Variants of a helical minibinder against a bS18 acetyltransferase

The target is [ribosomal protein bS18]-alanine N-acetyltransferase from Burkholderiaceae: MFDVRLLPMAVRDLDEVLAIEKRSHLAPWTIGQFSDSLDAGYWAYTLKKLGLDDAPDQTIGYCILMPSLDELSLLNITVDPDYRRQGWAEKILSVMEDQASQKNFRQVYLEVRASNQAAIHLYQKMGYEQVGLRKAYYPAEDGAREDALVMMKELSKS

The starting design is a 72-residue minibinder: QEKEIRRLKIKAAYFKRNLAESEANLAESEAALAAAGDNDPSIIQDIKQIKRLIRLLKRLIREVEAEIKKLQ

Predicted starting complex, target first:
């Protein structure tokens, strides 16, 4: 029951983004990784819940995608824990896929923790399939490591 | 133009580091398979997926390096 908008990420967004990142991930990105992504010209967007009356807009999610020739790698997609399970991650990725198709990108790649069955299921529903494996890629609890699945979706030609 | 070449070089370095990591993963998994008597279906599947990623990374590196050469 609120308006949202997906807007380009700016430096002024990084404090909110980092706050969400720290609450969302066992191994959160640093502010430097976000700022380097902006400097590198990666696709970087925030999902904003628009404020009513004089209230400020609120960042509730974000994404970073790295273009490489005609392929995209989804490096980070995050929804504020308070807004999860409302379809926002799917919405963000769907909008980015549409933009990618309009710009004639062929494929989107992503990496996901092997244990994150909810995310894997979502990506499979959206048409992604596993195309690789990175052993012991992600940090896990107690100094352990966790595998990453590499998944890919072919984009439709526009 | 110099900014575009710099971005491509950063991407190439990223892919090359990932390739080196994947080649290490392959070596470790191949050693684990040999220790298991060449008959562990889970390790065999892992090796297959690691090799798929290695092929992808090699292709991406070739494409980025070719684009850099074109711009120089």
């Amino acid at each position: 029951m609120f308006d949202v908008r997906l807007l380009p990420m700016a430096v002024r967004d990084l404090d909110e983004v980092l706050a969400i990142e720290k609450r969302s991930h066992l191994a959160p990105w640093t502010i430097g990784q976000f700022s380097d992504s902006l400097d590198a010209g990666y696709w970087a967007y925030t999902l904003k819940k628009l404020g009513l009356d004089d209230a400020p807009d609120q960042t509730i999610g974000y994404c970073i995608l790295m273009p490489s020739l005609d392929e995209l790698s989804l490096l980070n997609i995050t929804v504020d824990p308070d807004y999860r399970r409302q379809g926002w991650a799917e919405k963000i990725l769907s909008v980015m896929e549409d933009q990618a198709s309009q710009k004639n990108f062929r494929q989107v790649y992503l990496e996901v923790r092997a244990s994150n069955q909810a995310a894997i299921h979502l990506y499979q529903k959206m048409g992604y399939e596993q195309v690789g494996l990175r052993k012991a890629y992600y940090p896990a609890e107690d100094g352990a490591r966790e595998d990453a699945l590499v998944m890919m979706k072919e984009l439709s030609k526009s | 133009q110099e900014k575009e070449i710099r971005r491509l070089k950063i991407k190439a370095a990223y892919f090359k580091r990932n390739l080196a990591e994947s080649e290490a993963n392959l070596a470790e998994s191949e050693a684990a398979l040999a220790a298991a008597g060449d008959n562990d279906p889970s390790i065999i599947q892992d090796i297959k997926q690691i090799k798929r990623l290695i092929r992808l990374l090699k292709r991406l590196i070739r494409e980025v390096e070719a684009e850099i050469k074109k711009l120089q």

The binder lays two helices across the target's strands and neighboring loops. There the target offers hydrophobic surface at Met66, Leu69, Tyr109, Val131, Leu133 and Val150, an acidic pair at Asp70 and Glu71, and a basic pair at Arg134 and Lys135. All structures and effects on binding here are computed, so they are plausible estimates rather than measurements. Below, residues belong to the binder unless marked as the target's.

1. What does Asn25Arg + Leu53Phe do to the starting design? Asn25, in helix 1, hydrogen-bonds to the backbone of target Lys135, and Leu53, in helix 2, rests against target Arg134 and Val150. Computed binding goes down sharply, and the binder cannot be placed reliably. The ring may crowd the site, or the basic pair may repel arginine; the trial cannot separate these.

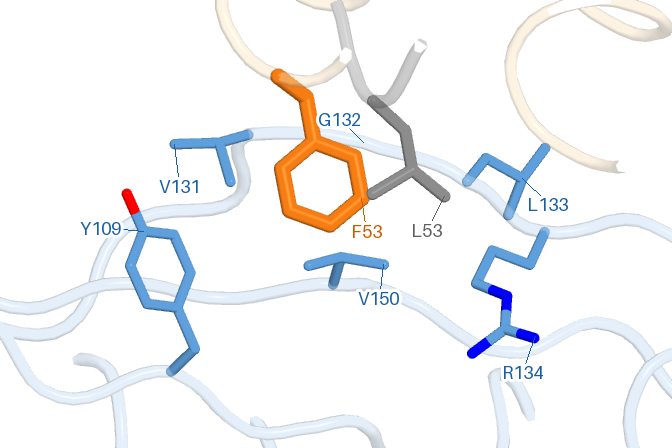
Leu53Phe near target Arg134 and Val150, with the old side chain gray, the new one orange and target residues blue. Throughout, dashed lines are the polar contacts of just the one model drawn; the discussion ignores those that don't recur across predictions.

2. How does Glu67Gln fare? Glu67, late in helix 2, touches target Leu69. The variant is expected to be a much weaker binder, with no dependable position on the target. That contact does not explain why removing a charge costs so much.

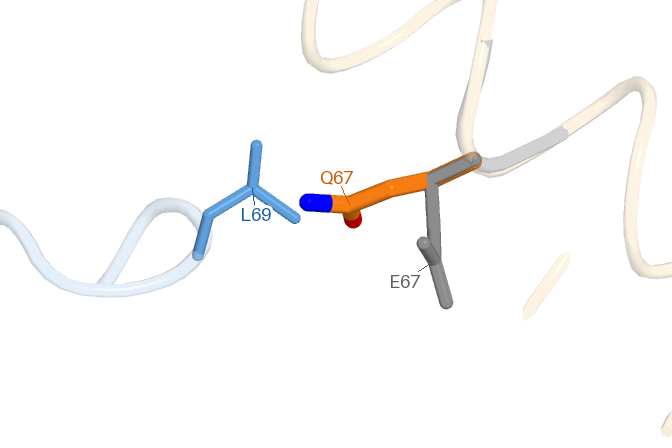
Glu67Gln, overlaid on the earlier pose, beside target Leu69.

3. What follows from Tyr14Ser + Val64Leu? Tyr14, in helix 1, lies against target Met66, while Val64, in helix 2, grazes target Ser68 and Leu69. Predicted binding is greatly reduced, and the pose becomes uncertain. Serine probably cannot cover the methionine as a ring does, though the larger leucine may contribute.

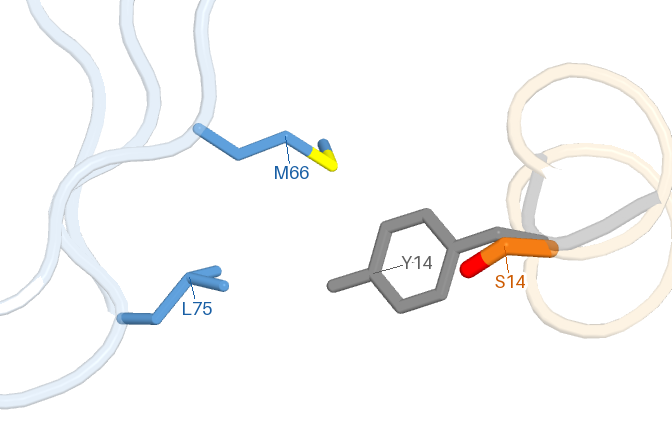
Tyr14Ser, overlaid on the earlier pose, with target Met66 and Leu75.

4. What is the effect of Glu63Lys? Glu63, in helix 2, touches target Leu69 and sits near target Asp70 and Glu71. Computed binding goes up, making this the best design so far. Lys63 forms salt bridges with both acids, although Phe15 loses its contacts with target Met66 and Ser68. Turning repulsion into attraction is the likely reason for the gain.

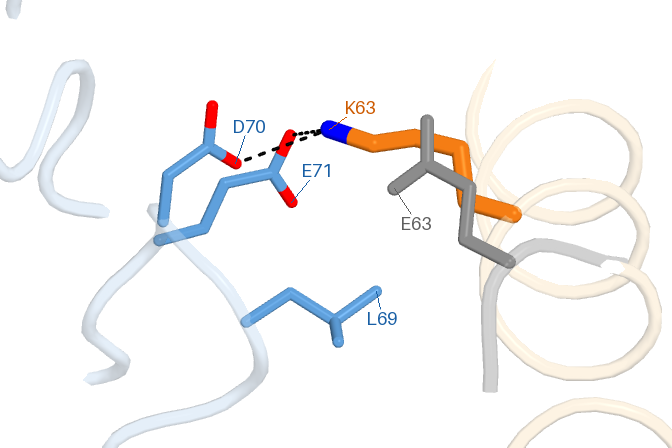
Glu63Lys with target Leu69, Asp70 and Glu71.

5. With Lys63 in place, what does Ser29Arg + Asp46Asn do? Ser29, in helix 1, brushes target Lys135. Asp46, in helix 2, forms a salt bridge with that lysine, touches target Leu133 and lies near target Asp147. The pair is predicted to diminish binding severely, leaving no trustworthy pose. Removing an acid and adding a base beside the same lysine may both hurt.

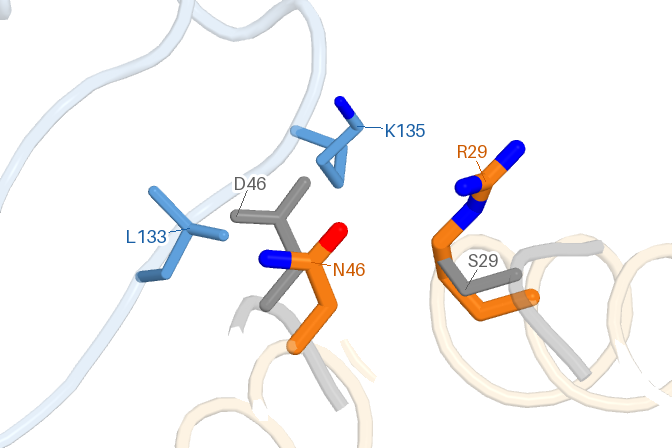
Ser29Arg + Asp46Asn with target Leu133 and Lys135.

6. How does Gln49Trp + Arg52Ile compare? In helix 2, Gln49 lies along target Gln130, Gly132 and Leu133, sharing a backbone hydrogen bond with the last. Arg52 hydrogen-bonds to the backbone of target Gln130 and touches target Val131. Predicted binding is essentially unchanged, and neither replacement is kept. Trp49 adds contact with target Val131, which Ile52 only skims, and both hydrogen bonds disappear. Gains and losses may cancel.

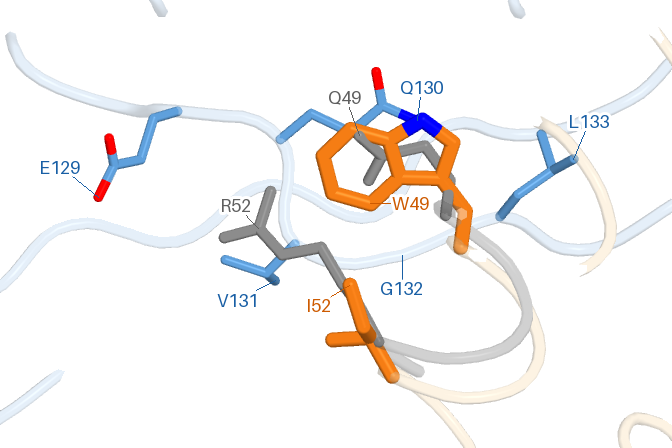
Gln49Trp + Arg52Ile along target Glu129 to Leu133.

7. What happens with Arg59Leu? Arg59, in helix 2, makes a salt bridge with target Glu71 and a hydrogen bond to target Tyr109. Computed binding goes down steeply, and no clear docking arrangement remains. Leucine can supply neither polar interaction, which probably accounts for the loss.

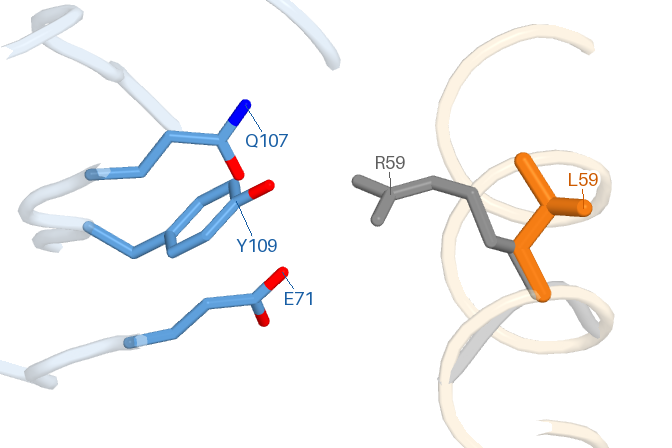
Arg59Leu, overlaid on the earlier pose, with target Glu71, Gln107 and Tyr109.

8. What comes of Asn18Glu + Arg52Thr? Asn18, in helix 1, touches and hydrogen-bonds to target Arg134, while Arg52 meets target Gln130 and Val131. The variant is expected to be a weaker binder. Glu18 gains a salt bridge to target Arg134, and Thr52 still touches target Val131 but lacks the hydrogen bond. That loss may outweigh the new bridge, though either replacement could be responsible.

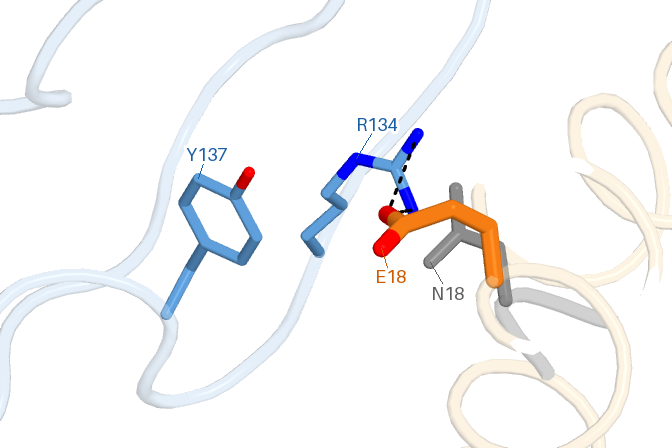
Asn18Glu with target Arg134 and Tyr137.

9. How does Asn25Glu + Gln49Ser + Ile50Arg fare? Asn25 bonds to the backbone of target Lys135, Gln49 follows the adjoining target strand, and Ile50 nestles against target Leu133 and Lys135. Predicted binding is much reduced, and the binder's placement is unresolved. Serine may cover too little of the strand, and arginine may be repelled by the lysine, but no replacement is isolated.

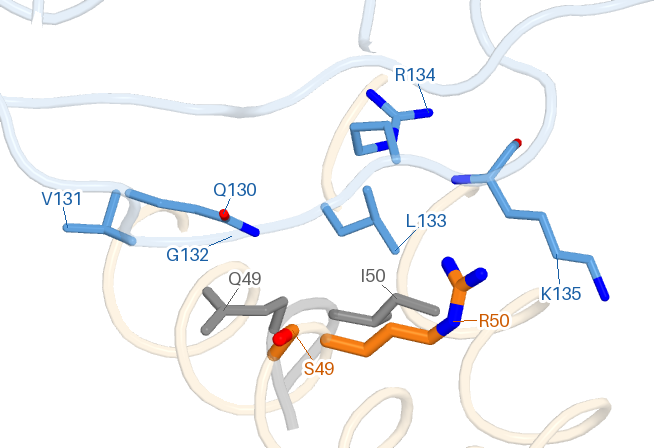
Gln49Ser + Ile50Arg along target Gln130 to Lys135.

10. What does Asp46Leu + Arg52Met do? Asp46 pairs with target Lys135, and Arg52 bonds to the backbone of target Gln130. The variant is far inferior by the score, with no reliable pose. Neither hydrophobic side chain can make those polar links. As in trial 5, losing Asp46 is a suspect, but again it does not change alone.

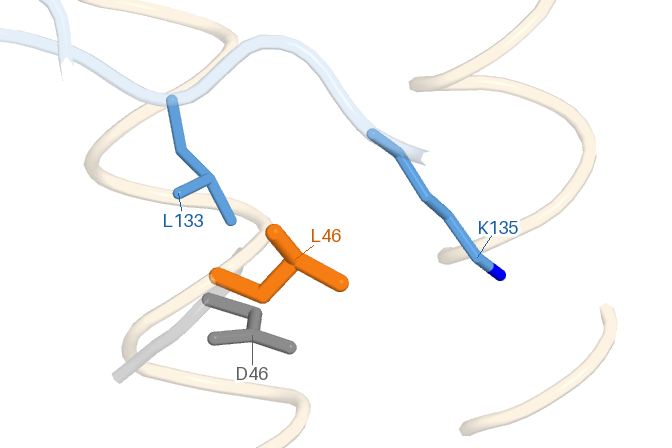
Asp46Leu with target Leu133 and Lys135.

11. What is the effect of Arg7Tyr + Gln49Trp? Arg7, early in helix 1, has no consistent target contact at this stage, and Gln49 lies along target Gln130, Gly132 and Leu133. Predicted binding is improved, and both replacements are carried forward. Tyr7 only brushes target Asp39 and Ala40, while Trp49 spans target Gln130 to Leu133. Positions 49 and 52 lose their hydrogen bonds to the target backbone. The broad indole ring plausibly helps, although Tyr7 may share the credit.

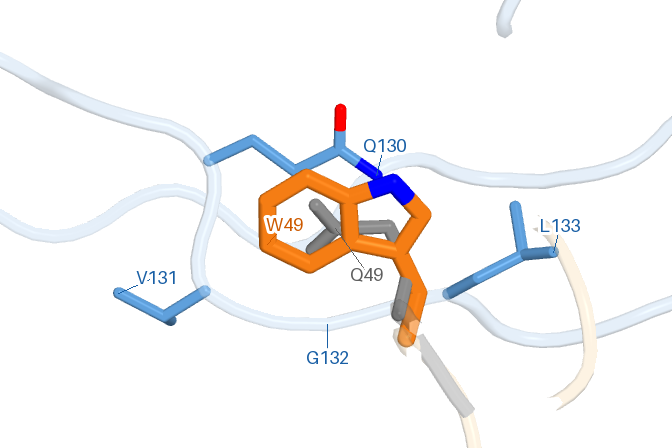
Gln49Trp with target Gln130, Val131, Gly132 and Leu133.

12. What follows from Lys11Pro? Lys11, in helix 1, hydrogen-bonds to the backbone of target Pro67 and touches target Pro67 and Ser68. The replacement is predicted to boost binding and joins the best design so far. Pro11 sits against target Met66 and Ser68, Ile10 now reaches target Ala40 and Tyr42, and Tyr14 reaches target Leu75. Proline usually disrupts helices, but here its compact ring may let the helix settle closer.

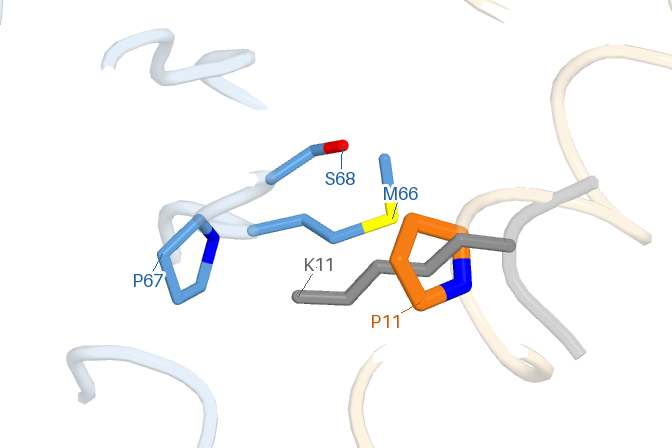
Lys11Pro with target Met66, Pro67 and Ser68.

13. What about Ile10Pro next door? Ile10 contacts target Ala40 and Tyr42. Computed binding stays about level, so Ile10 remains. Pro10 retains only the tyrosine contact, suggesting that the alanine contact adds little.

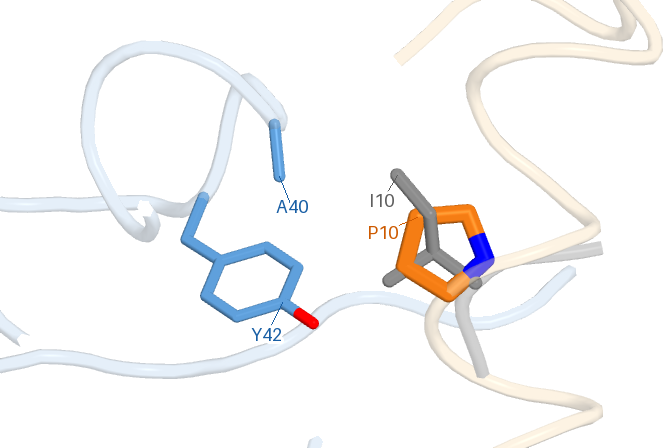
Ile10Pro with target Ala40 and Tyr42.

14. How does Lys9Arg compare? Lys9, in helix 1, makes no lasting contact with the target. Predicted binding is about the same, and the replacement is set aside. Arg9 finds no steady partner either, so exchanging these bases presumably leaves the interface alone.

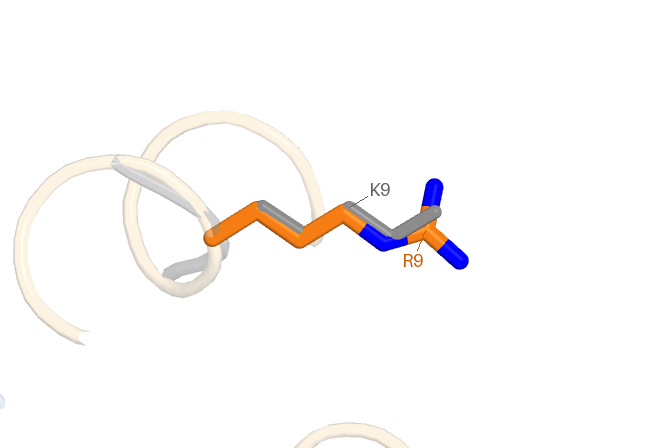
Lys9Arg, with no target residue near enough to draw.

15. What happens with Asn18Tyr? Asn18 currently leans on target Arg134. Computed binding hardly moves, and Asn18 stays. Tyr18 keeps that contact and hydrogen-bonds to target Glu111. However, Tyr14 leaves target Leu75, Leu53 leaves target Arg134, and Arg59 loses its bridge to target Glu71, possibly offsetting the new bond.

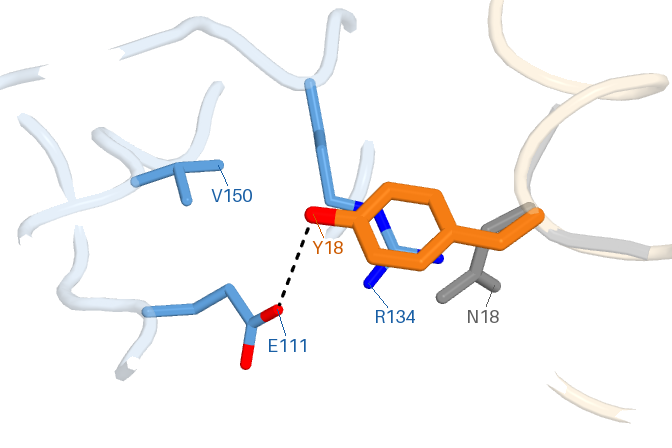
Asn18Tyr with target Glu111, Arg134 and Val150.

16. What does Tyr7Arg + Ile10Pro + Leu56Ile do? Tyr7 rests on target Ala40, Ile10 on target Ala40 and Tyr42, and Leu56, in helix 2, on target Tyr109. The variant is expected to be a stronger binder and becomes the best design so far. Arg7 hydrogen-bonds to the backbone of target Ser68, Pro10 touches target Tyr42, and Ile56 reaches both target Tyr109 and Val131. Asp46 loses some packing against target Lys135, and Arg59 its bridge to target Glu71. Since Ile10Pro alone is neutral, the gain may come from Arg7, Ile56 or the combination.

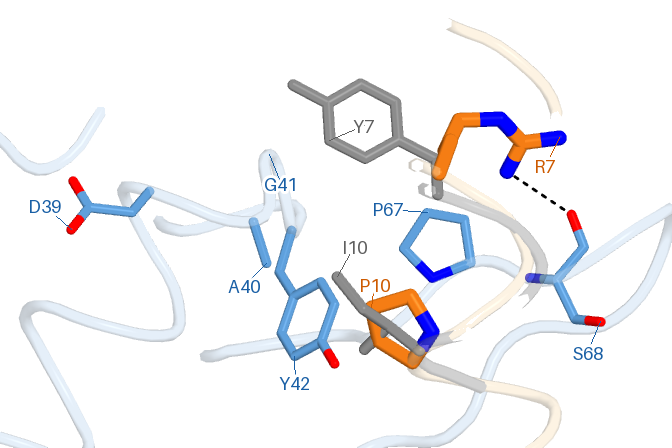
Tyr7Arg + Ile10Pro with target Ala40, Tyr42 and Ser68.

17. How does Asn25Glu fare alone? Asn25 touches target Lys135 and bonds to its backbone. Predicted binding is practically unchanged, so Asn25 is retained. Glu25 keeps those contacts and adds a salt bridge to target Arg134, which gains a hydrogen bond with Ser22 but parts from Asn18. The arginine seems merely to trade partners. This hints that the loss in trial 9 involves its other replacements, though the surrounding design differs.

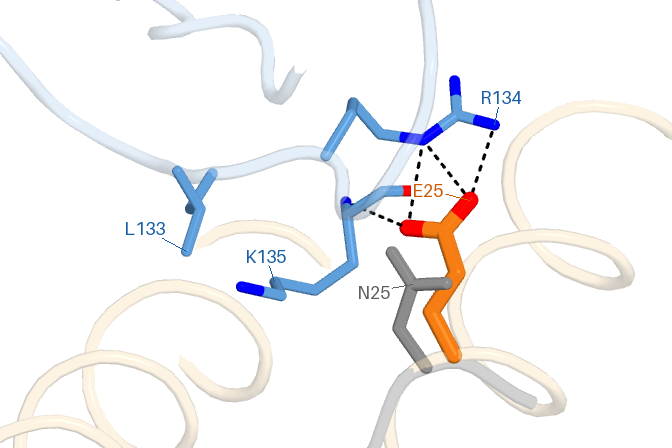
Asn25Glu with target Leu133, Arg134 and Lys135.

The best design overall comes from trial 16: QEKEIRRLKPPAAYFKRNLAESEANLAESEAALAAAGDNDPSIIQDIKWIKRLIRILKRLIRKVEAEIKKLQ

It differs from the start by Ile10Pro + Lys11Pro + Gln49Trp + Leu56Ile + Glu63Lys. It is expected to be a much stronger binder, and its interface is predicted with confidence.

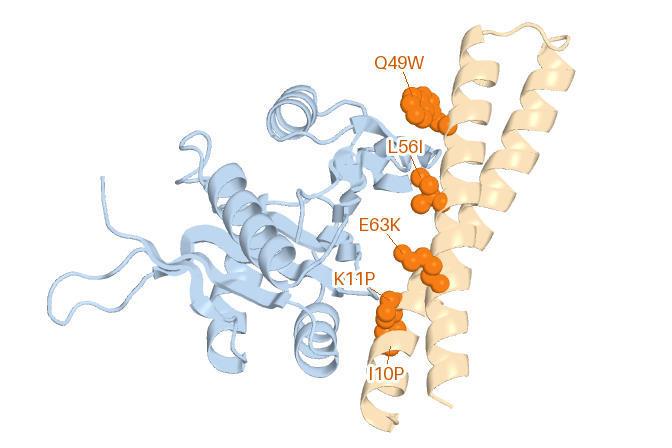
The final complex, with the target pale blue, the binder pale orange and side chains that differ from the start as orange spheres.

Against this target, the predictions favor hydrophobic cover for the strands, flanked by complementary charges. On helix 2, that means a broad aromatic at 49 and aliphatic side chains at 50, 53 and 56. Positive residues suit 59 and 63, near target Asp70 and Glu71, and an acid at 46 probably suits target Lys135. On helix 1, the predictions favor proline at 11 and apparently an aromatic at 14, both against target Met66. Positions 9, 10, 18 and 25 each tolerate the single replacement tried there, and an added polar bond does not by itself raise computed binding.

The clearest things to avoid, by these predictions, are an acid at 63, leucine in place of Arg59 and, for unexplained reasons, glutamine in place of Glu67. Removing Asp46, shrinking Tyr14, enlarging Leu53 and placing arginine near target Lys135 also look unfavorable, although that evidence comes only from combined replacements.